Target, an ester cyclase from a Chloroflexota bacterium: MKKPIEDNLHLNVNVLDAYLYYALHSYPMASHEGDQHMRESTWETNKVLLLQLFEQAIHRGNLAIVDEIFSNDFLDHSTPGQPAGPQGVKDYFISIRTGFPDMRVAIDDIIAEGDRVVVRTTWHGTHQGTYEGVPPTGRQAARTLIQIFRIRDGRIVEEWNEGGGLLDSVQKDSR

Starting nanobody, numbered sequentially: DVQLQASGGGSVQAGGSLRLSCVASQNIFSSVLVGWYRQVPGSQRERVALIFFDKPGYAGSVEGRFTISRDNAKNSIYLQMNNLKPEDSAVYYCRAVFRRAYWGQGTQVTVSS

Folding the sequences together gives this model.
């Protein structure tokens, strides 16, 4: 498998299988960055950080990971009013898992450059609990999301995101 | 700080087996990306076998011959290398990734034809 322009493989499988395939079929690790003992792993480490987030917090419900990988100063620029730090992130993942206990995240693209990671994802779940005040409908929900994360010292410090709402697909008339 | 120590390298004839071990000073292998990498002089370091959470994966050149495993009680990962070939000769490194990467010191594997 070739790596250069095709690092953005479209991945429709679970996070673990996608990462293993990508990592094991990529070019050998290069040391072309200015600081050899740390630079060669920066983009991989940043990608792994985000893959761990989705697997632990969404797929496995392990919200303790959020305290480990988000800065106390974390800010989501696309969610005005969310308190700084990891608690807002945990509250968001709790709300997702409450509304959609079977939620799965597919990684469609993951791109790392410098201190940033861009992730394009597709979220799939069944509306089985109250979410944003809407009682369960039993319908399938899906959305796509693009998130940009900035990472400092192995912790996520800020995020921007764009995408559709999960309720967009479940608020259609089921009667 | 986490420290990793790799061992178990040595010399063996083609077709032989070796088992590499990597011990961590802290319980880092239970929850992160861990694995084995190898490098020959003058070449870039390449991935050999990885465990991401509980899923192992292998480079095509070693699949079916090498087996990675983890023992969380001993803070260790292992690489069982069977049917070794001269092209498997390299310095082997263990690695763990959580928030940053940690590398073990290398252990030399030499396979003679």
């Amino acid at each position: 498998m070739k790596k250069p322009i095709e690092d953005n493989l479209h991945l429709n499988v679970n996070v673990l299988d996608a990462y293993l395939y990508y990592a094991l079929h990529s070019y050998p690790m290069a040391s072309h960055e200015g600081d050899q003992h740390m630079r060669e792993s920066t983009w991989e480490t940043n990608k792994v950080l985000l893959l761990q987030l989705f697997e632990q917090a969404i797929h496995r419900g392990n919200l303790a990971i959020v305290d480990e990988i988000f800065s106390n100063d974390f800010l989501d620029h696309s969610t005005p009013g969310q308190p700084a730090g990891p608690q807002g992130v945990k509250d968001y993942f709790i709300s997702i898992r409450t509304g959609f206990p079977d939620m799965r995240v597919a990684i469609d693209d993951i791109i790392a450059e410098g201190d940033r990671v861009v992730v394009r994802t597709t979220w799939h779940g069944t509306h089985q609990g109250t979410y944003e005040g809407v009682p369960p409908t039993g319908r399938q929900a899906a959305r796509t999301l693009i998130q940009i994360f900035r990472i400092r010292d192995g912790r996520i410090v800020e995020e921007w995101n764009e995408g559709g709402g999960l309720l967009d697909s479940v608020q259609k008339d089921s009667r | 700080d986490v420290q990793l120590q790799a061992s178990g390298g040595g010399s063996v004839q083609a077709g032989g087996s070796l088992r590499l071990s990597c011990v961590a000073s802290q319980n880092i292998f239970s929850s992160v990306l861990v694995g084995w990498y190898r490098q020959v002089p003058g070449s870039q370091r390449e991935r050999v076998a990885l465990i991401f959470f509980d899923k192992p994966g292998y480079a095509g050149s070693v699949e079916g011959r090498f087996t990675i495993s983890r023992d969380n009680a001993k803070n260790s990962i292992y690489l069982q290398m069977n049917n070794l070939k001269p092209e498997d000769s390299a310095v082997y490194y263990c690695r763990a990734v959580f928030r940053r990467a940690y590398w073990g010191q290398g252990t030399q594997v030499t396979v003679s034809s």

All structures and effects on binding described here are computed predictions, not measurements.

## Mutant 1: positions 31 and 95

The binder takes leucine in place of Ser31 and threonine in place of Arg95. The starting design has no reliably modelled position on the target, so its contacts are unknown. This mutant is predicted to underperform it. Its placement is equally uncertain, leaving no contacts to explain why.

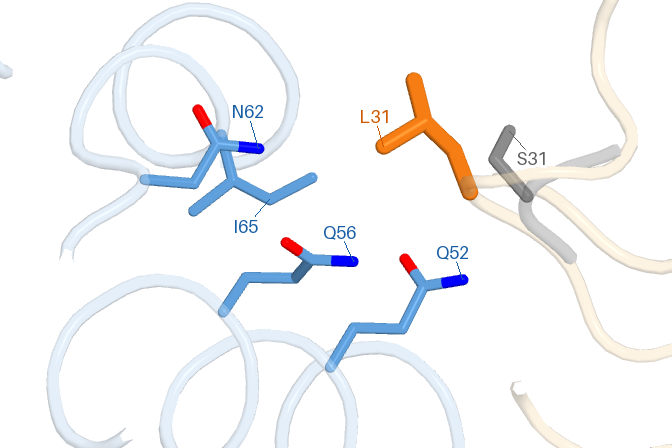
Leucine in place of Ser31, with the old side chain gray, the new one orange and target Gln52, Gln56, Asn62 and Ile65 blue. Throughout, dashed lines are the polar contacts of just the one model drawn; the text follows the consensus of the predictions, so the two can differ.

## Mutant 2: positions 57 and 95

The starting design takes tyrosine in place of Gly57 and asparagine in place of Arg95, neither of which has known contacts. The prediction suggests poorer binding. Again no dependable interface emerges, and the starting design stays.

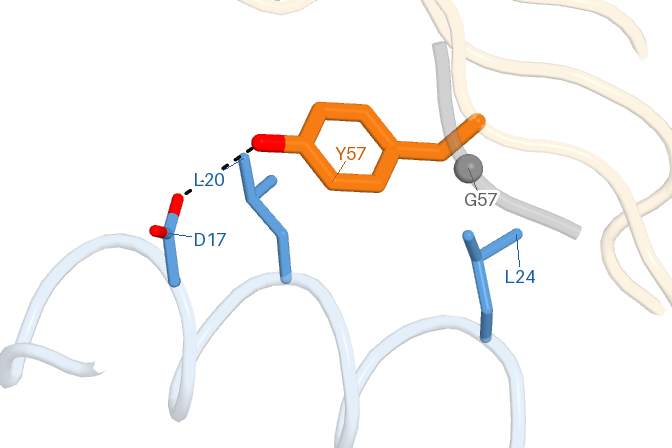
Tyrosine in place of Gly57, with target Asp17, Leu20 and Leu24.

## Mutant 3: positions 53 and 101

Next come isoleucine in place of Phe53 in CDR2 and glutamate in place of Ala101 in CDR3, also without known contacts. These are predicted to leave the binder holding the target far more tightly, and the mutant becomes the best design so far.

The binder now has a defined placement. Ile53 rests against target Leu16, Gln52, Glu55 and Gln56, while Glu101 hydrogen-bonds to target His37 and Ser41. A compact hydrophobic group and a hydrogen-bond acceptor may anchor both loops, though their contributions cannot be separated.

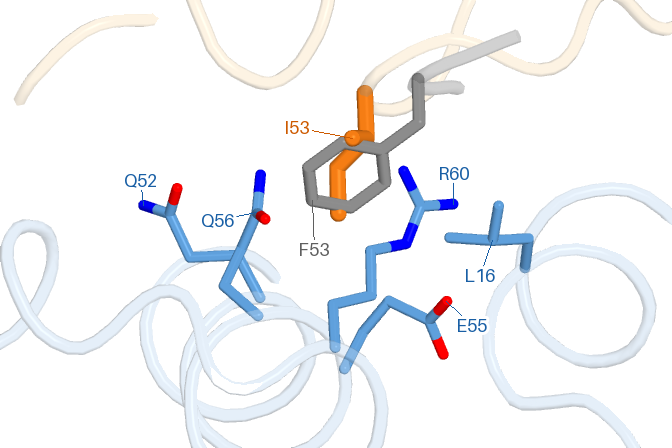
Isoleucine in place of Phe53, with target Leu16, Gln52, Glu55, Gln56 and Arg60.

## Mutant 4: position 31

This mutant has lysine in place of Ser31, a CDR1 residue with no consistent target contact. When it is introduced, predicted binding improves, and it is carried forward. Lys31 forms a salt bridge with target Glu68, probably because its long, positive side chain reaches a charge that serine cannot.

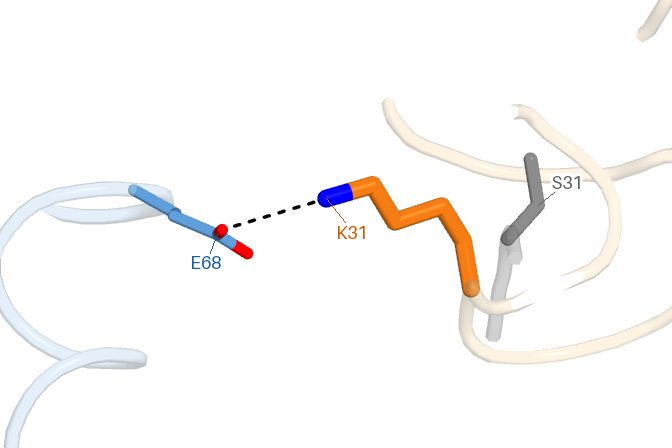
Lysine in place of Ser31, with target Glu68.

## Mutant 5: positions 50 and 54

CDR2 takes glycine in place of Leu50, which lies against target Leu20 and Leu24, and asparagine in place of Asp54, which forms a salt bridge with target Arg60. In the model, this binder falls far short of the best design so far and is dropped. It can no longer be placed reliably. Losing the hydrophobic contact, the charge pair or both could be responsible.

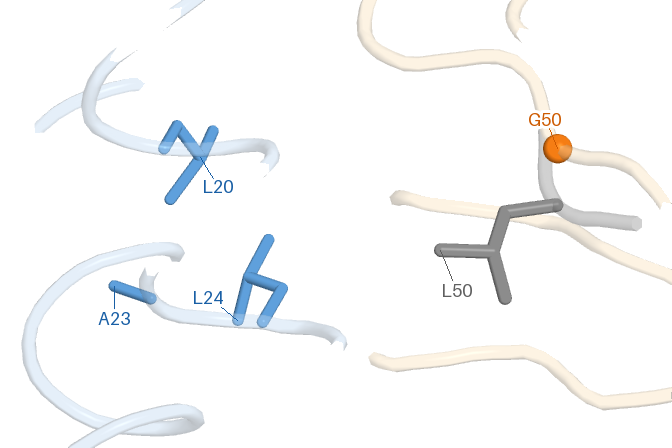
Glycine in place of Leu50, with target Leu20, Ala23 and Leu24.

## Mutant 6: positions 55 and 56

The mutations are arginine in place of Lys55 and threonine in place of Pro56. Lys55 contacts target Leu16 and Leu20 and forms a salt bridge with Asp17, while Pro56 grazes Leu20. In silico, the pair should raise affinity, and both are kept.

Arg55 retains the target's Leu16 and Asp17 but leaves Leu20, which Thr56 still grazes. Binder Ile53 gains contact with target Gln56, and Leu33 loses target Tyr19. These shifts do not clearly explain the gain.

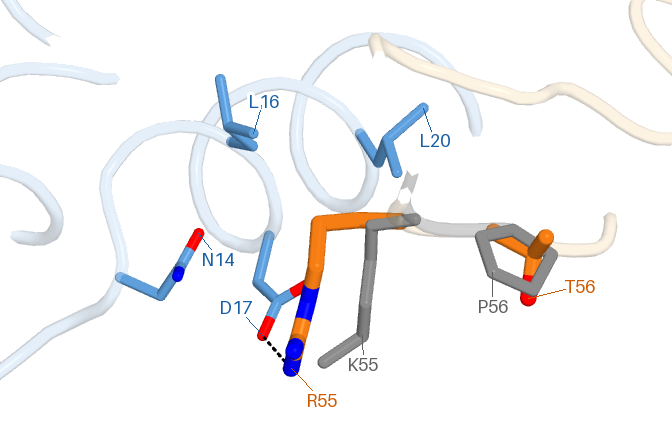
Arginine in place of Lys55 and threonine in place of Pro56, with target Asn14, Leu16, Asp17 and Leu20.

## Mutant 7: position 99

CDR3 takes lysine in place of Arg99, which lies against target Gly154 and the like-charged Arg155. The mutant is predicted to match the best design so far and is not adopted. Lys99 keeps the Gly154 contact and hydrogen-bonds to the backbone of target Glu68. It remains a positive charge near Arg155, which may be why little changes.

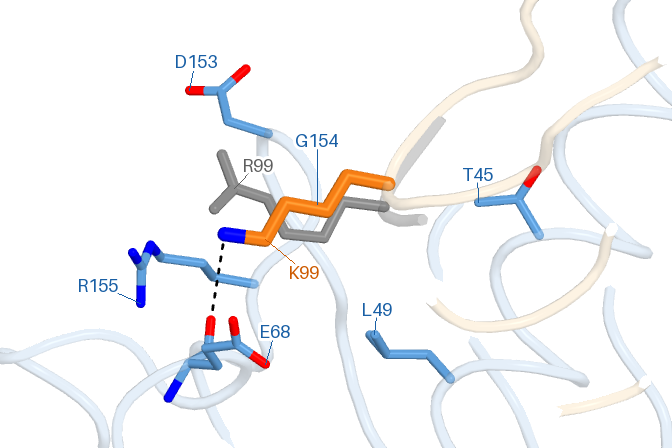
Lysine in place of Arg99, with target Glu68, Asp153, Gly154 and Arg155.

## Mutant 8: positions 55 and 99

Lysine in place of Arg99, beside target Gly154 and Arg155, now accompanies glutamine in place of Arg55, which contacts target Leu16 and pairs with Asp17. The prediction suggests much poorer binding, so the pair is dropped.

Gln55 still touches Leu16 but loses the salt bridge. Since Lys99 alone makes little difference, the likely cause is the missing positive charge opposite Asp17, which both lysine and arginine supply at position 55.

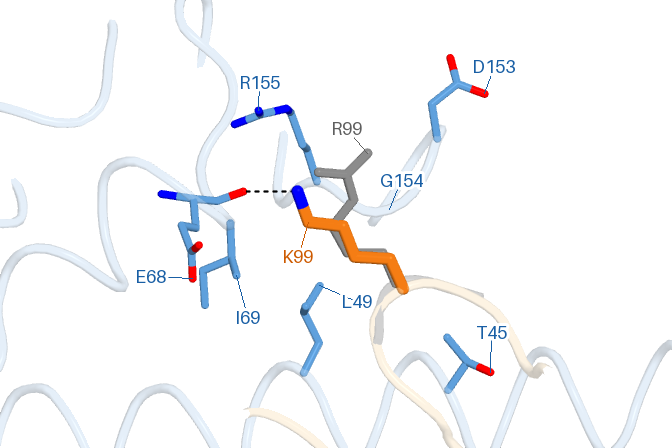
Lysine in place of Arg99, with target Thr45, Glu68, Gly154 and Arg155.

## Mutant 9: position 59

This mutant has aspartate in place of Ala59, a CDR2 residue that brushes target Leu24. It is expected to hold the target far less tightly and is set aside.

Asp59 still only brushes Leu24, and among several distant shifts, binder Glu101 loses its hydrogen bond to target His37. An unpaired charge beside a hydrophobic residue may be costly, but the local contacts hardly explain so large a drop.

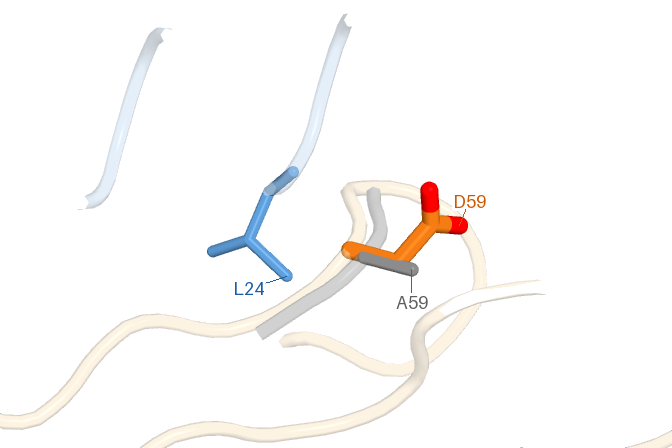
Aspartate in place of Ala59, with target Leu24.

## Mutant 10: positions 32 and 95

The binder takes isoleucine in place of Val32, which contacts target Val48 and Gln52, and histidine in place of Arg95, which forms a salt bridge with target Glu44. With these introduced, predicted binding is greatly weakened, and neither is kept.

Ile32 retains both contacts, whereas the shorter, mostly neutral His95 has no lasting partner. The lost salt bridge is a plausible cause, although extra bulk at position 32 cannot be excluded.

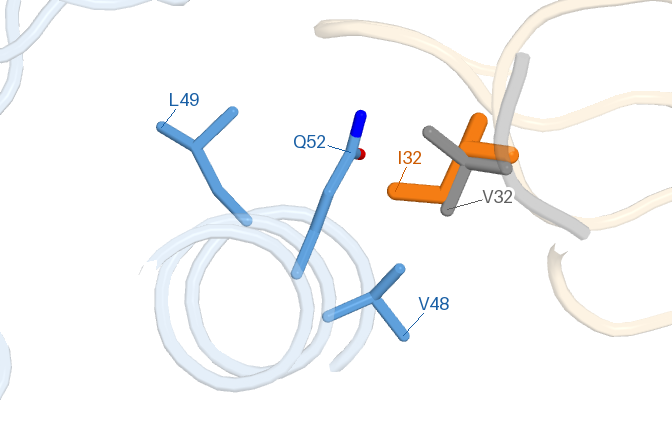
Isoleucine in place of Val32, with target Val48, Leu49 and Gln52.

## Mutant 11: positions 50 and 56

The mutations are phenylalanine in place of Leu50, which meets target Leu20 and Leu24, and alanine in place of Thr56, which grazes Leu20. In the model, this binder underperforms the best design so far and is dropped.

Phe50 trades target Leu24 for Tyr19, Ala56 loses contact, and binder Phe52 parts from target Leu20. The ring may fit this patch less well than leucine, but its effect is not isolated.

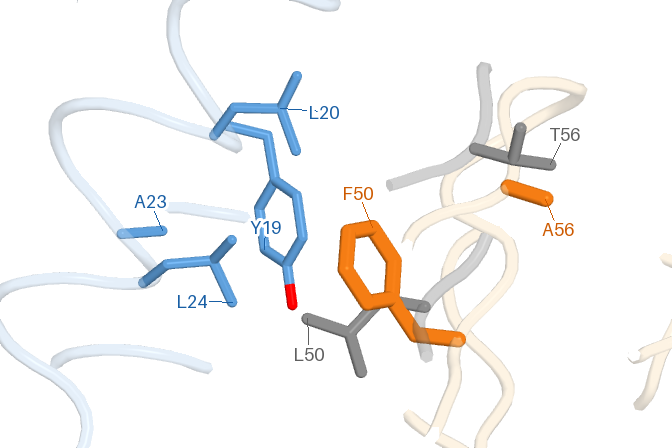
Phenylalanine in place of Leu50 and alanine in place of Thr56, with target Tyr19, Leu20, Ala23 and Leu24.

## Mutant 12: positions 32 and 57

This mutant has serine in place of Val32, which contacts target Val48 and Gln52, and glutamate in place of Gly57, which skims target Leu20 and Leu24. In silico, affinity should stay about the same, and the pair is not adopted.

Ser32 retains only a light touch on Gln52, while Glu57 lies more fully against both leucines. The changes may offset each other, or both may matter little.

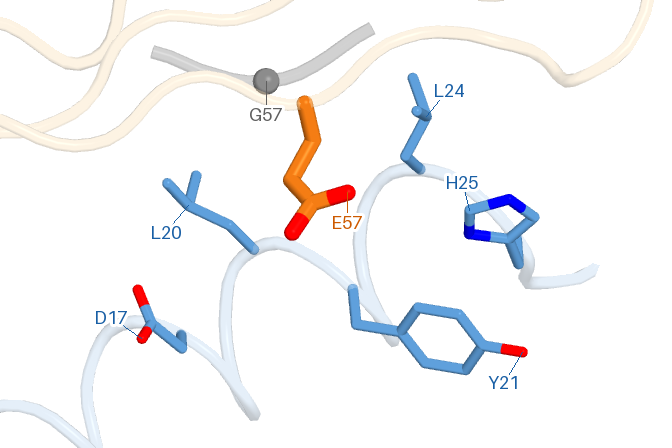
Glutamate in place of Gly57, with target Asp17, Leu20, Tyr21, Leu24 and His25.

## Mutant 13: positions 32 and 97

The binder takes alanine in place of Val32, next to target Val48 and Gln52, and isoleucine in place of Val97, a CDR3 residue touching target Thr45. It is predicted to outbind the best design so far, and replaces it.

Ala32 just brushes Gln52, while Ile97 spans target Glu44, Thr45 and Val48. Binder Arg47 gains a salt bridge with Glu44, and Phe52 and Phe98 reach target Gln52 and Ile65, respectively. The larger Ile97 may use room freed at position 32, though neither mutation is tried alone.

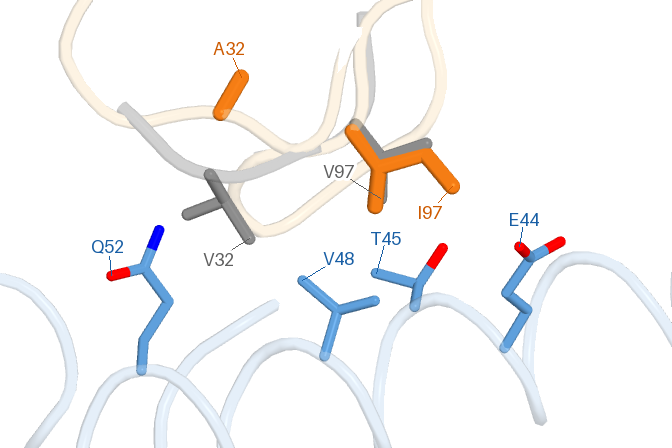
Isoleucine in place of Val97 and alanine in place of Val32, with target Glu44, Thr45, Val48 and Gln52.

## Mutant 14: positions 33 and 58

The mutations are isoleucine in place of Leu33, which meets target Val48, and leucine in place of Tyr58, which skims target Leu24. The prediction suggests poorer binding, and both are dropped.

Ile33 adds target Tyr19, and Leu58 still skims Leu24. However, binder Ile97 loses Val48, and Arg47 loses its bonds to target Ser26 and Glu44 while gaining one to the Tyr27 backbone. Disturbed neighbors may outweigh the added contact.

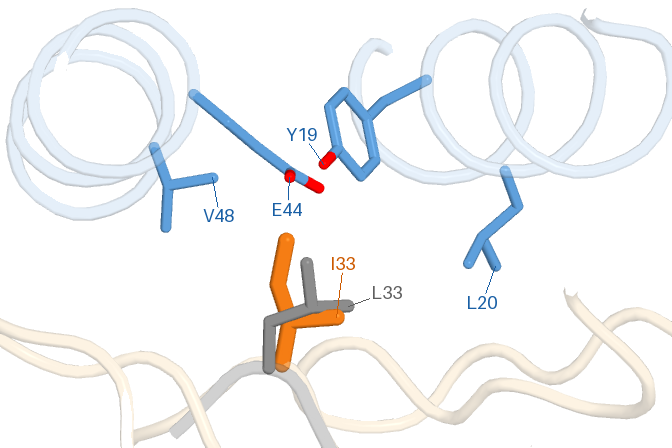
Isoleucine in place of Leu33, with target Tyr19, Leu20, Glu44 and Val48.

## Mutant 15: positions 53 and 97

This mutant has phenylalanine in place of Ile53, which contacts target Leu16, Gln52, Glu55 and Gln56, and alanine in place of Ile97, which covers target Glu44, Thr45 and Val48. It is predicted to bind less tightly and is not kept.

Phe53 gives up Gln56 but adds target Leu9, Leu11 and Leu51. Ala97 only grazes its helix, and binder Arg47 again loses Ser26 and Glu44. The ring's wider reach may not repay those losses, though either mutation could be responsible.

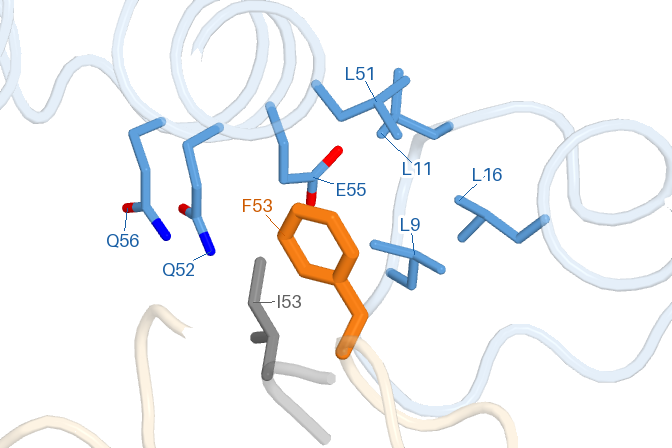
Phenylalanine in place of Ile53, with target Leu9, Leu11, Leu16, Leu51, Gln52, Glu55 and Gln56.

## What the predictions favor

The best design overall is mutant 13, with a confidently modelled interface and far better predicted binding than the start. It carries Lys31, Ala32, Ile53, Arg55, Thr56, Ile97 and Glu101.

Final sequence: DVQLQASGGGSVQAGGSLRLSCVASQNIFSKALVGWYRQVPGSQRERVALIFIDRTGYAGSVEGRFTISRDNAKNSIYLQMNNLKPEDSAVYYCRAIFRREYWGQGTQVTVSS

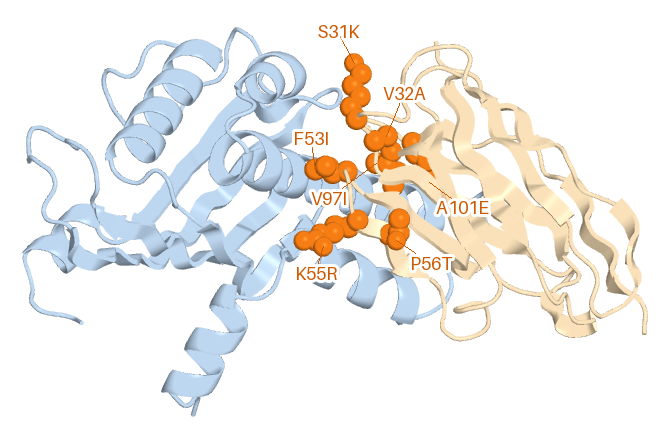
The final complex, with the target pale blue, the binder pale orange and side chains that differ from the start as orange spheres.

The predictions favor a hydrophobic center on the target's helices. Binder Leu50 covers Leu20 and Leu24, Ile53 meets Leu16, and Leu33 and Ile97 meet Val48, with a small residue accommodated at position 32. Aromatic residues left unmutated complete the surface: binder Phe52 in the center, Phe98 against target Ile65 and Ile69, and framework Tyr37 and Trp103 against target Met29.

Around this center, they favor complementary charges. The clearest evidence is for binder Lys31 opposite target Glu68 and a positive residue at position 55 opposite Asp17. Support for binder Asp54 opposite Arg60, Arg95 opposite Glu44, and Glu101 bonding to His37 and Ser41 comes from paired mutations. Position 99 accepts arginine or lysine.

They disfavor aspartate at binder position 59 and neutralizing the salt-bridging residues at 54, 55 and 95. More tentatively, they disfavor glycine or phenylalanine at position 50 and alanine at 97. An added contact offers little predicted benefit when its neighbors lose theirs.